# Designing a minibinder against a DHHA1 domain-containing protein

The target is a DHHA1 domain-containing protein from Mesangiospermae.

Target sequence: MQKAVKVATEMADTAIADGKAFCISPIDVGLDPAAAREAVVKVMEKKGLPIMVFSKDAVTNKAVVYAGVPVNGDTSKGLEVSEWLTAALGPIKGRCGKGKGGLAQGQGTHATHMKEAMDIATEFASMKLR

Starting binder sequence: SNQENLSPEERERLEAIKEDIEFAIEVLSEEYGNPRLWRELMREFRRLLGEAGSVEEARRIAQEFLRDGEKRLAKEAEEERRQNQ

Predicted structure:
């Protein structure tokens, strides 16, 4: 859990340094959605930008994806968390849970396509934000 | 309930954990096609989480329950395969 928060925070710092208004990060929490949520929440608290984290289990070929969009800032302008997550879940044949409070969980069954999912997440957020 | 002394923030975090795990169990149960066991798992999870006295305890319960729930679903699927041979 602490390792995942550290990784996601470093990725957010990299995104900010690159001039991006959002962060996409692989993390290693297996299929534990609560751990994925914690990483998202902590990074949003620290950095104030939208973030989507991806964690896969190669043995089962499954992934958990967790997305957060701050509900109170200009950085969330034009990006809706459920739409963002739904777009990203396509390549991994994922299900999007009901979004709540700027947070949403996804579960996918084709984790070998996770890079494609992350690329779509990046493209979607880039289009909705600057 | 052991949750009477939790702060509003802690209660929100417990509710978030509950929602995360309930969605994960729902997806697993649909994958295995076992609605009876899904209802049993959901009822059992809600009972165990309702007994948690801290956010840390709730997270531990959730992590262990997901692992154990998947094992039960897989075990029943294997038993069905043997019975169908």
């Amino acid at each position: 859990m602490q390792k995942a928060v550290k990784v996601a925070t470093e990725m957010a710092d990299t995104a900010i340094a690159d001039g991006k208004a959002f962060c996409i990060s692989p993390i290693d929490v297996g299929l534990d959605p609560a751990a994925a949520r914690e990483a998202v929440v902590k990074v949003m608290e620290k950095k104030g930008l939208p973030i989507m984290v991806f964690s896969k289990d190669a043995v089962t070929n499954k992934a958990v994806v967790y997305a957060g969009v701050p509900v109170n800032g200009d950085t969330s302008k034009g990006l809706e968390v459920s739409e963002w997550l739904t777009a990203a879940l396509g390549p991994i044949k994922g299900r999007c849970g009901k979004g709540k409070g700027g947070l949403a969980q996804g579960q996918g069954t084709h984790a070998t396509h996770m890079k494609e999912a992350m690329d779509i997440a990046t493209e979607f957020a880039s289009m909705k934000l600057r | 309930s052991n949750q009477e002394n939790l702060s509003p923030e802690e209660r929100e975090r417990l509710e978030a954990i509950k929602e995360d795990i309930e969605f994960a169990i729902e997806v697993l149960s649909e994958e295995y096609g076992n609605p009876r066991l899904w209802r049993e798992l959901m009822r059992e999870f809600r009972r165990l989480l309702g007994e948690a006295g801290s956010v840390e305890e709730a997270r531990r319960i959730a992590q262990e329950f997901l692992r154990d729930g998947e094992k039960r679903l897989a075990k029943e699927a294997e038993e069905e395969r043997r019975q169908n041979q």

All structures and binding outcomes here are predictions from computed models, not measurements.

1. E31D had a neutral predicted effect relative to the starting design, which remained the template, meaning the best design so far. On the binder's first helix, E31 formed a salt bridge with target K62. The shorter aspartate kept that bridge and also paired with target R95, while binder E26 lost its own bridge to R95 and binder F23 gained contact with target G106. The charge pairs seem to have been reshuffled with no net gain.

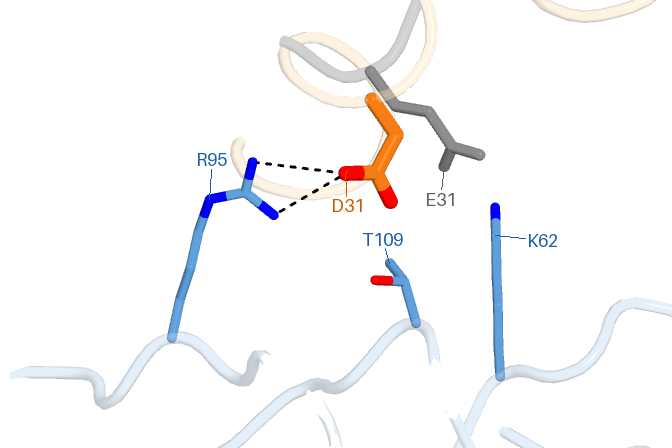
E31D beside target K62, R95 and T109, with the old side chain in gray, the new one in orange and target residues in blue. Each close-up shows one of several predicted models, with close polar atoms joined by dashes; the discussion ignores those that don't recur across predictions.

2. V27D was predicted to weaken binding severely. V27, also on helix 1, rested against target R95 and Q107, but the variant could not be placed reliably on the target. An aspartate might look like a good partner for arginine, yet this spot probably needs a nonpolar group against the stems of those long side chains.

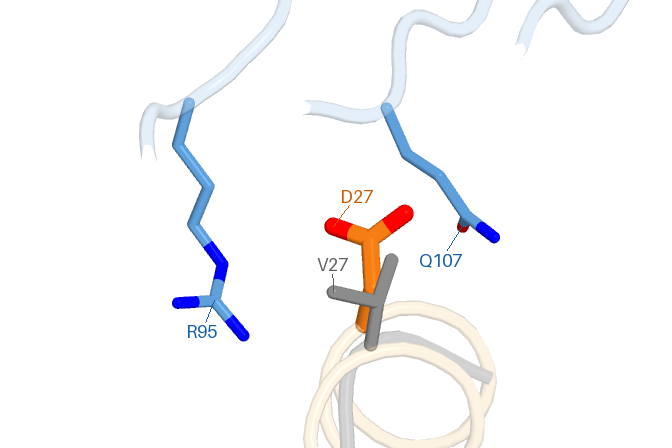
V27D with target R95 and Q107.

3. With E9A, predicted binding was essentially unchanged. Neither glutamate nor alanine at this position early in helix 1 made lasting contact with the target, so the template kept E9.

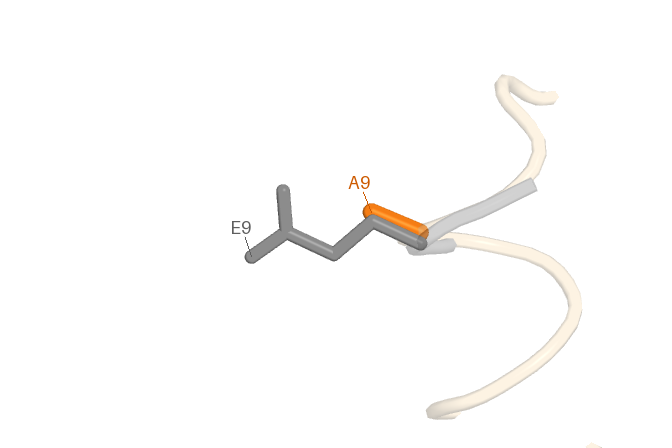
E9A, with no target residue near enough to be drawn.

4. Q63L made no clear difference to predicted binding and was not kept. On helix 3, the glutamine only grazed target D32, whereas leucine packed against it. A hydrocarbon side chain presumably gains little from touching a charged carboxylate.

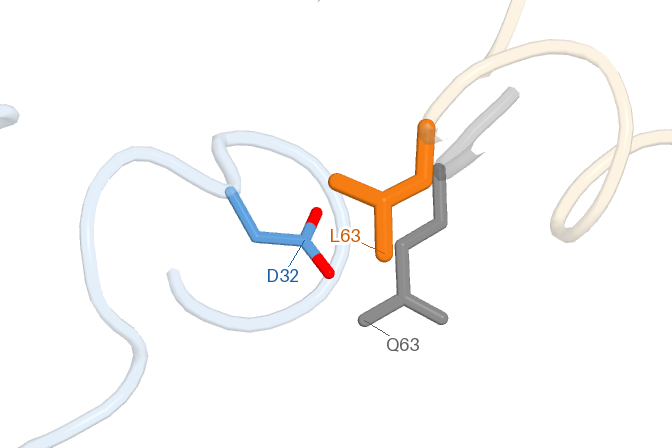
Q63L next to target D32.

5. The predicted effect of D20E was strongly negative. In helix 1, D20 lay against target P33 and Y66, formed a salt bridge with R37, and hydrogen-bonded to Y66 and, through its backbone, to Q105. Glutamate retained all of this, adding packing against R37 and a hydrogen bond to the backbone of A34. The contacts alone therefore do not explain the loss, though the longer side chain may have been strained in a site that fits aspartate.

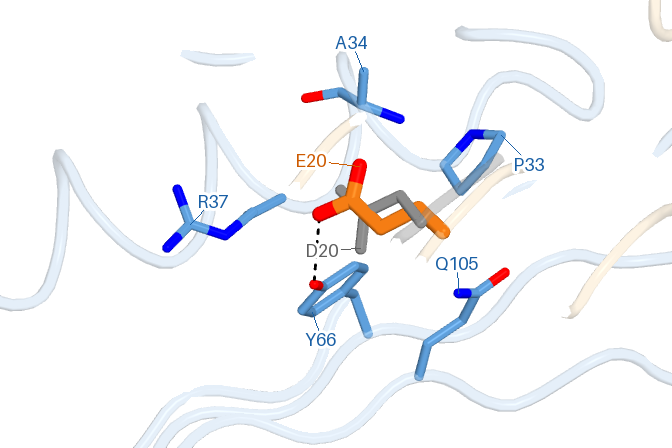
D20E among target P33, A34, R37, Y66 and Q105.

6. L28Q left predicted binding about where it was. This helix 1 leucine only brushed target K62, and glutamine found no stable partner. There was apparently little to lose, and the template stayed the same.

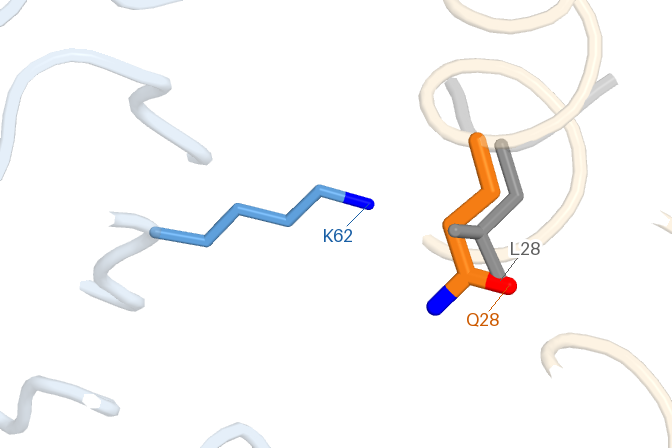
L28Q near target K62.

7. E19M was predicted to weaken binding sharply. E19, on helix 1, formed a salt bridge with K100 in a target loop, and with methionine there the model found no dependable binding arrangement. Methionine is similarly long but uncharged, which suggests that the charge was what mattered.

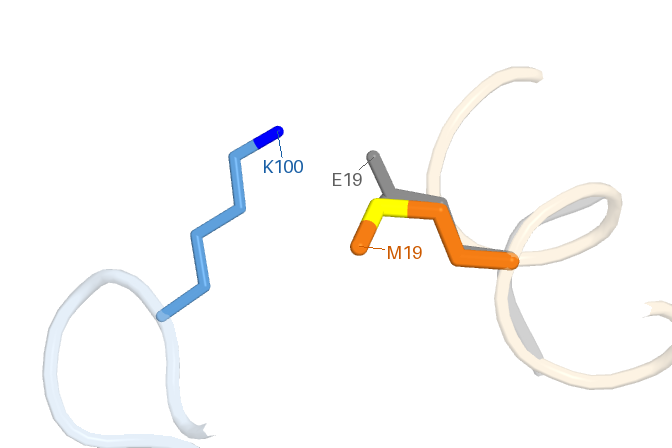
E19M and target K100, with the variant laid onto the template's pose.

8. A74R was predicted to strengthen binding, and this variant became the template. The helix 3 alanine had no regular contact with the target, while the much longer arginine just reached T60 in a target loop. Binder L28 also settled against target K62. These small changes do not fully account for the gain, but they may reflect better seating at this edge of the interface.

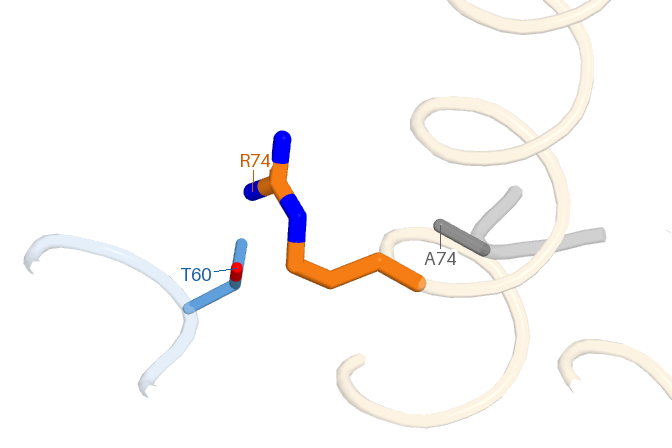
A74R near target T60.

9. For E31K, the predicted effect was large and negative. In the new template, E31 paired with target K62 and lay against T109, but the lysine variant had no trustworthy docked position. Reversing the charge probably turned attraction to K62 into repulsion. Together with E31D, this suggests that charge matters more than length here.

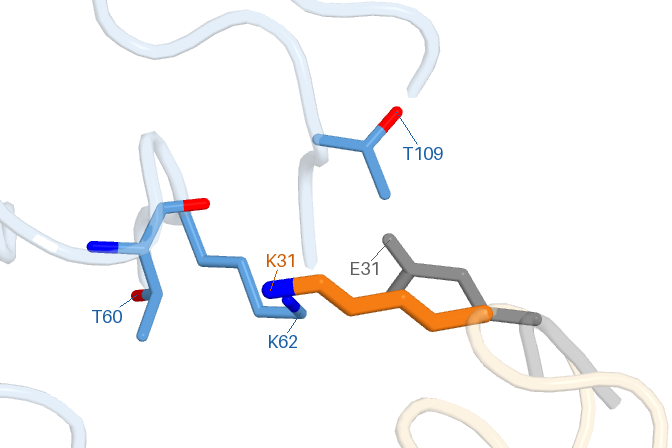
E31K with target T60, K62 and T109, the variant overlaid on the template's pose.

10. I21T had a negative predicted effect. The helix 1 isoleucine packed against target P33, a contact that the smaller, more polar threonine did not maintain. Neighboring binder D20 gained a hydrogen bond to Q105 but lost its P33 contact and its salt bridge with R37, and binder L28 came away from K62. I21 thus seems both to cover the proline ring and to help position D20.

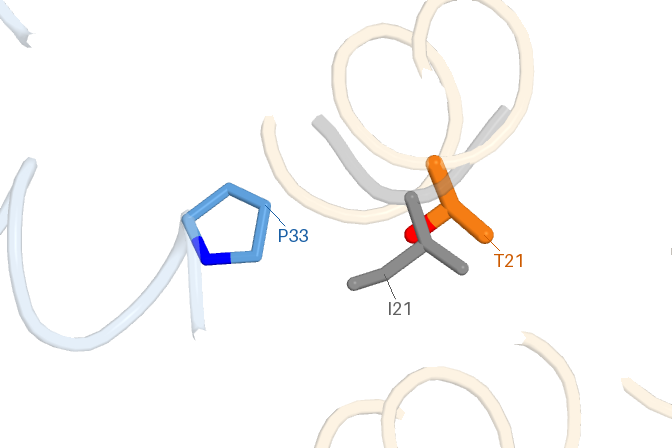
I21T beside target P33.

11. The predicted effect of R59F was positive, and the substitution was carried forward. In the template, this helix 3 arginine touched target M1 and A34 and formed a salt bridge with D32. Phenylalanine gave up the bridge but kept the packing, and binder I17 came into contact with A34 as well. An aromatic ring plausibly suits this methionine and alanine surface well enough to outweigh a lost charge pair.

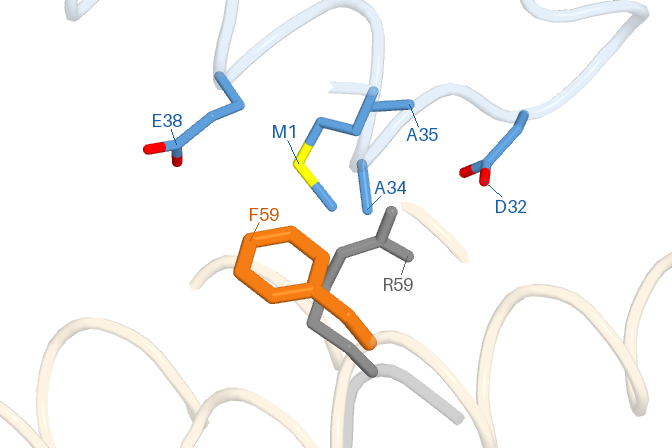
R59F with target M1, D32, A34, A35 and E38.

12. L28Y was predicted to strengthen binding and joined A74R and R59F in the template. Leucine had reached only K62 on the target. Tyrosine kept that contact, extended to Q107 and hydrogen-bonded to it. Its ring offers a broad face for packing and its hydroxyl a polar tip, a combination that likely suits these long, polar-ended side chains on the target's strands.

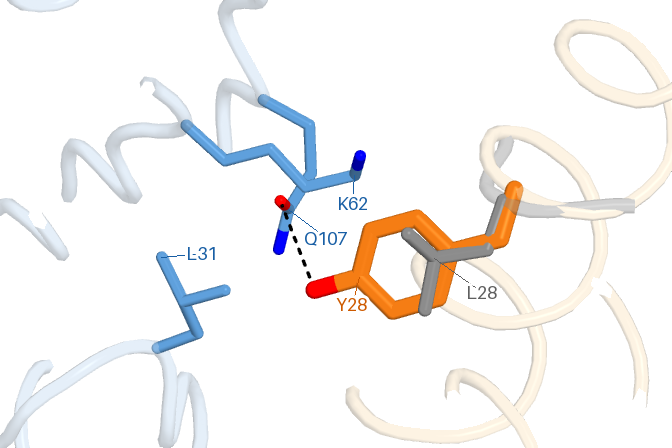
L28Y with target L31, K62 and Q107.

13. Y28N was predicted to bind far more weakly than the tyrosine template. Asparagine hydrogen-bonded to target K62 but lost the packing there and all contact with Q107. On helix 3, binder Q63 and L66 also parted from target D32 and P33. Since glutamine had been no better than leucine, the advantage of tyrosine probably comes from its ring and reach rather than from polarity alone.

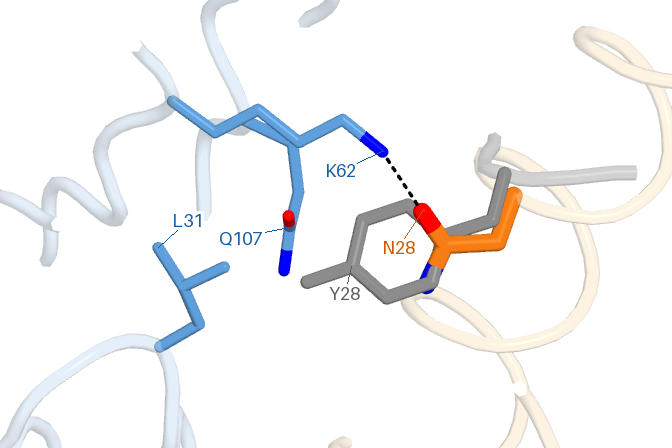
Y28N with target L31, K62 and Q107.

14. F23M had a strongly negative predicted effect. From helix 1, F23 spread over target R95, C96, G97, Q105 and Q107. Methionine still touched C96, G97 and Q105 but missed the others. Binder V27 also lost R95, and Y28 lost its packing and hydrogen bond with Q107. A thin, flexible chain apparently cannot replace a flat ring on this patch, where glycine leaves the target backbone accessible.

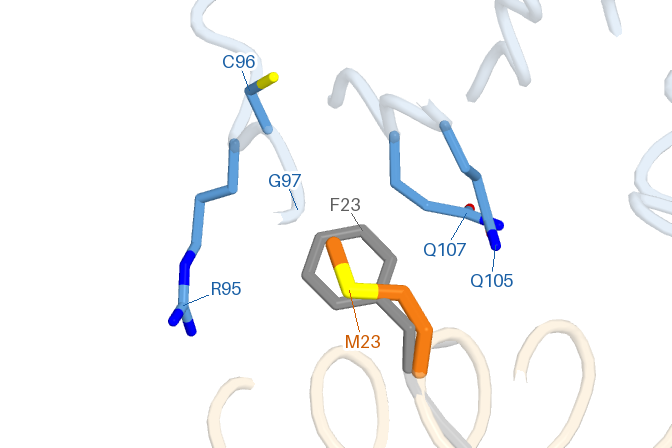
F23M against target R95, C96, G97, Q105 and Q107.

15. D20I was predicted to weaken binding greatly. Isoleucine packed against target P33, A34, R37 and Y66, but the salt bridge with R37 and the hydrogen bonds to Y66 and Q105 disappeared. Binder Q63 gained a hydrogen bond to D32, while I17 and Y28 lost their packing on A34 and Q107. Nonpolar contact seems a poor exchange for the aspartate's polar network.

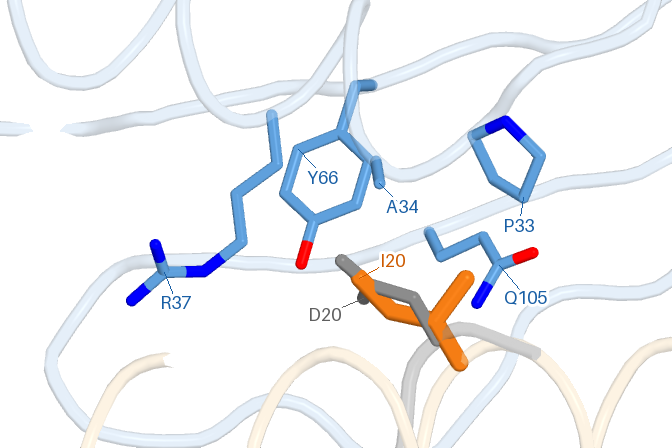
D20I among target P33, A34, R37, Y66 and Q105.

16. With A24P, the predicted effect was negative. The helix 1 alanine sat just within reach of target P33, Q105 and Q107. Proline packed on Q107 and binder F23 picked up G106, but Y28 lost its hold on Q107 and I17 left A34. Proline lacks the backbone NH that a helix relies on, so it may have distorted the helix carrying most of the interface.

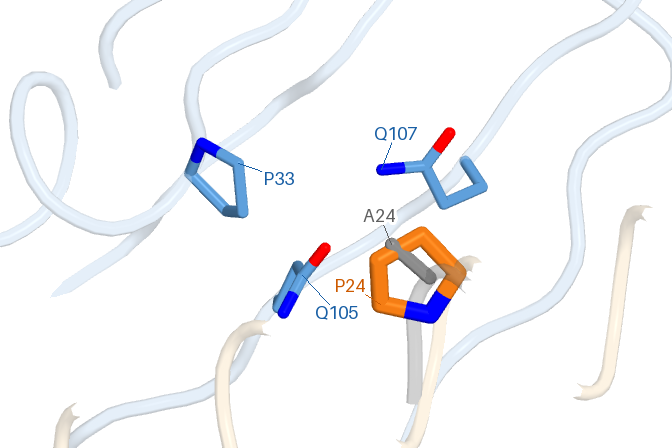
A24P with target P33, Q105 and Q107.

17. L66E was predicted to weaken binding drastically. Binder L66, on helix 3, packed against target P33, and the glutamate variant yielded no reliable model of the complex. The substitution likely removed nonpolar cover from the proline while bringing a negative charge close to target D32.

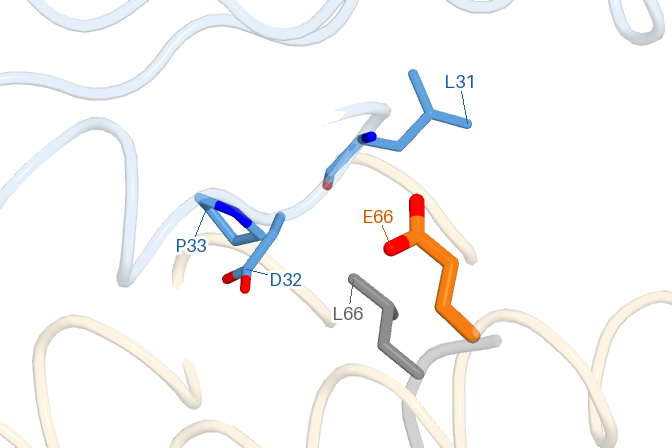
L66E with target L31, D32 and P33, the variant superimposed on the template's pose.

18. For D20V, the predicted effect was heavily negative. Valine preserved the packing on target P33, A34 and Y66 and the backbone hydrogen bond to Q105, but it could neither pair with R37 nor hydrogen-bond to Y66. Binder Q63 gained a hydrogen bond to D32, while I17 lost A34 and Y28 lost Q107. With glutamate, isoleucine and valine all faring poorly, the site appears to need both the charge and the short reach of aspartate.

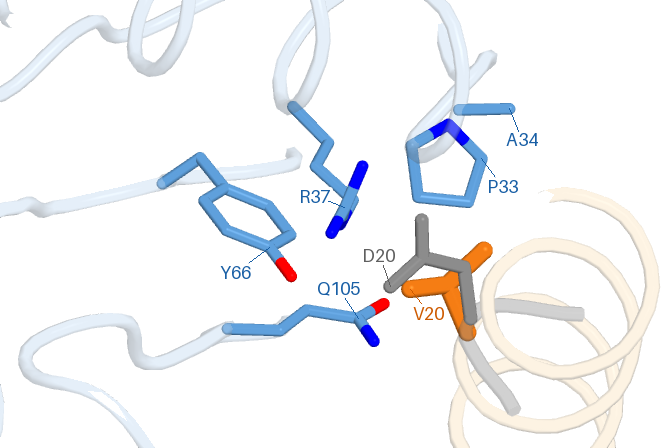
D20V among target P33, A34, R37, Y66 and Q105.

The best design overall was the variant from step 12, carrying A74R, R59F and L28Y. It was predicted to bind much more strongly than the starting design, with a confidently modeled interface.

Final binder sequence: SNQENLSPEERERLEAIKEDIEFAIEVYSEEYGNPRLWRELMREFRRLLGEAGSVEEAFRIAQEFLRDGEKRLRKEAEEERRQNQ

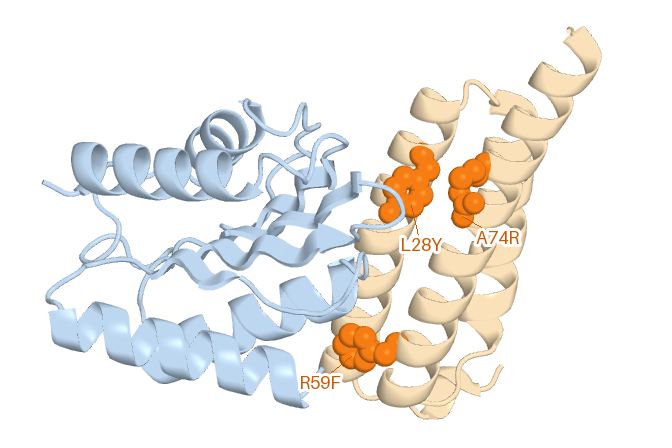
The final complex, with the target in pale blue, the binder in pale orange and side chains that differ from the start as orange spheres.

For this target, the predictions favor an unbroken first helix with aspartate at binder position 20, meeting target R37 and Y66, and phenylalanine at 23, lying across R95 to G97, Q105 and Q107. Beside these, they favor a nonpolar residue such as valine at 27 and tyrosine at 28, spanning target K62 and Q107. The target's P33, A34 and M1 are best covered by hydrophobic side chains, supplied here by binder I17, I21, F59 and L66.

Around this core, the models favor acids at binder positions 19 and 31, facing target K100 and K62, and arginine over alanine at 74. Binder R13, E30 and E70 also formed salt bridges, with target E38, R95 and K62 respectively, but were never varied. Positions 9 and 63 tolerated the substitutions tried.

The predictions argue against replacing D20, even with glutamate, and against removing the acid at 19 or reversing the charge at 31. They also disfavor acids at 27 or 66, a small polar residue at 21, proline at 24, and the loss of the aromatic ring at 23 or 28.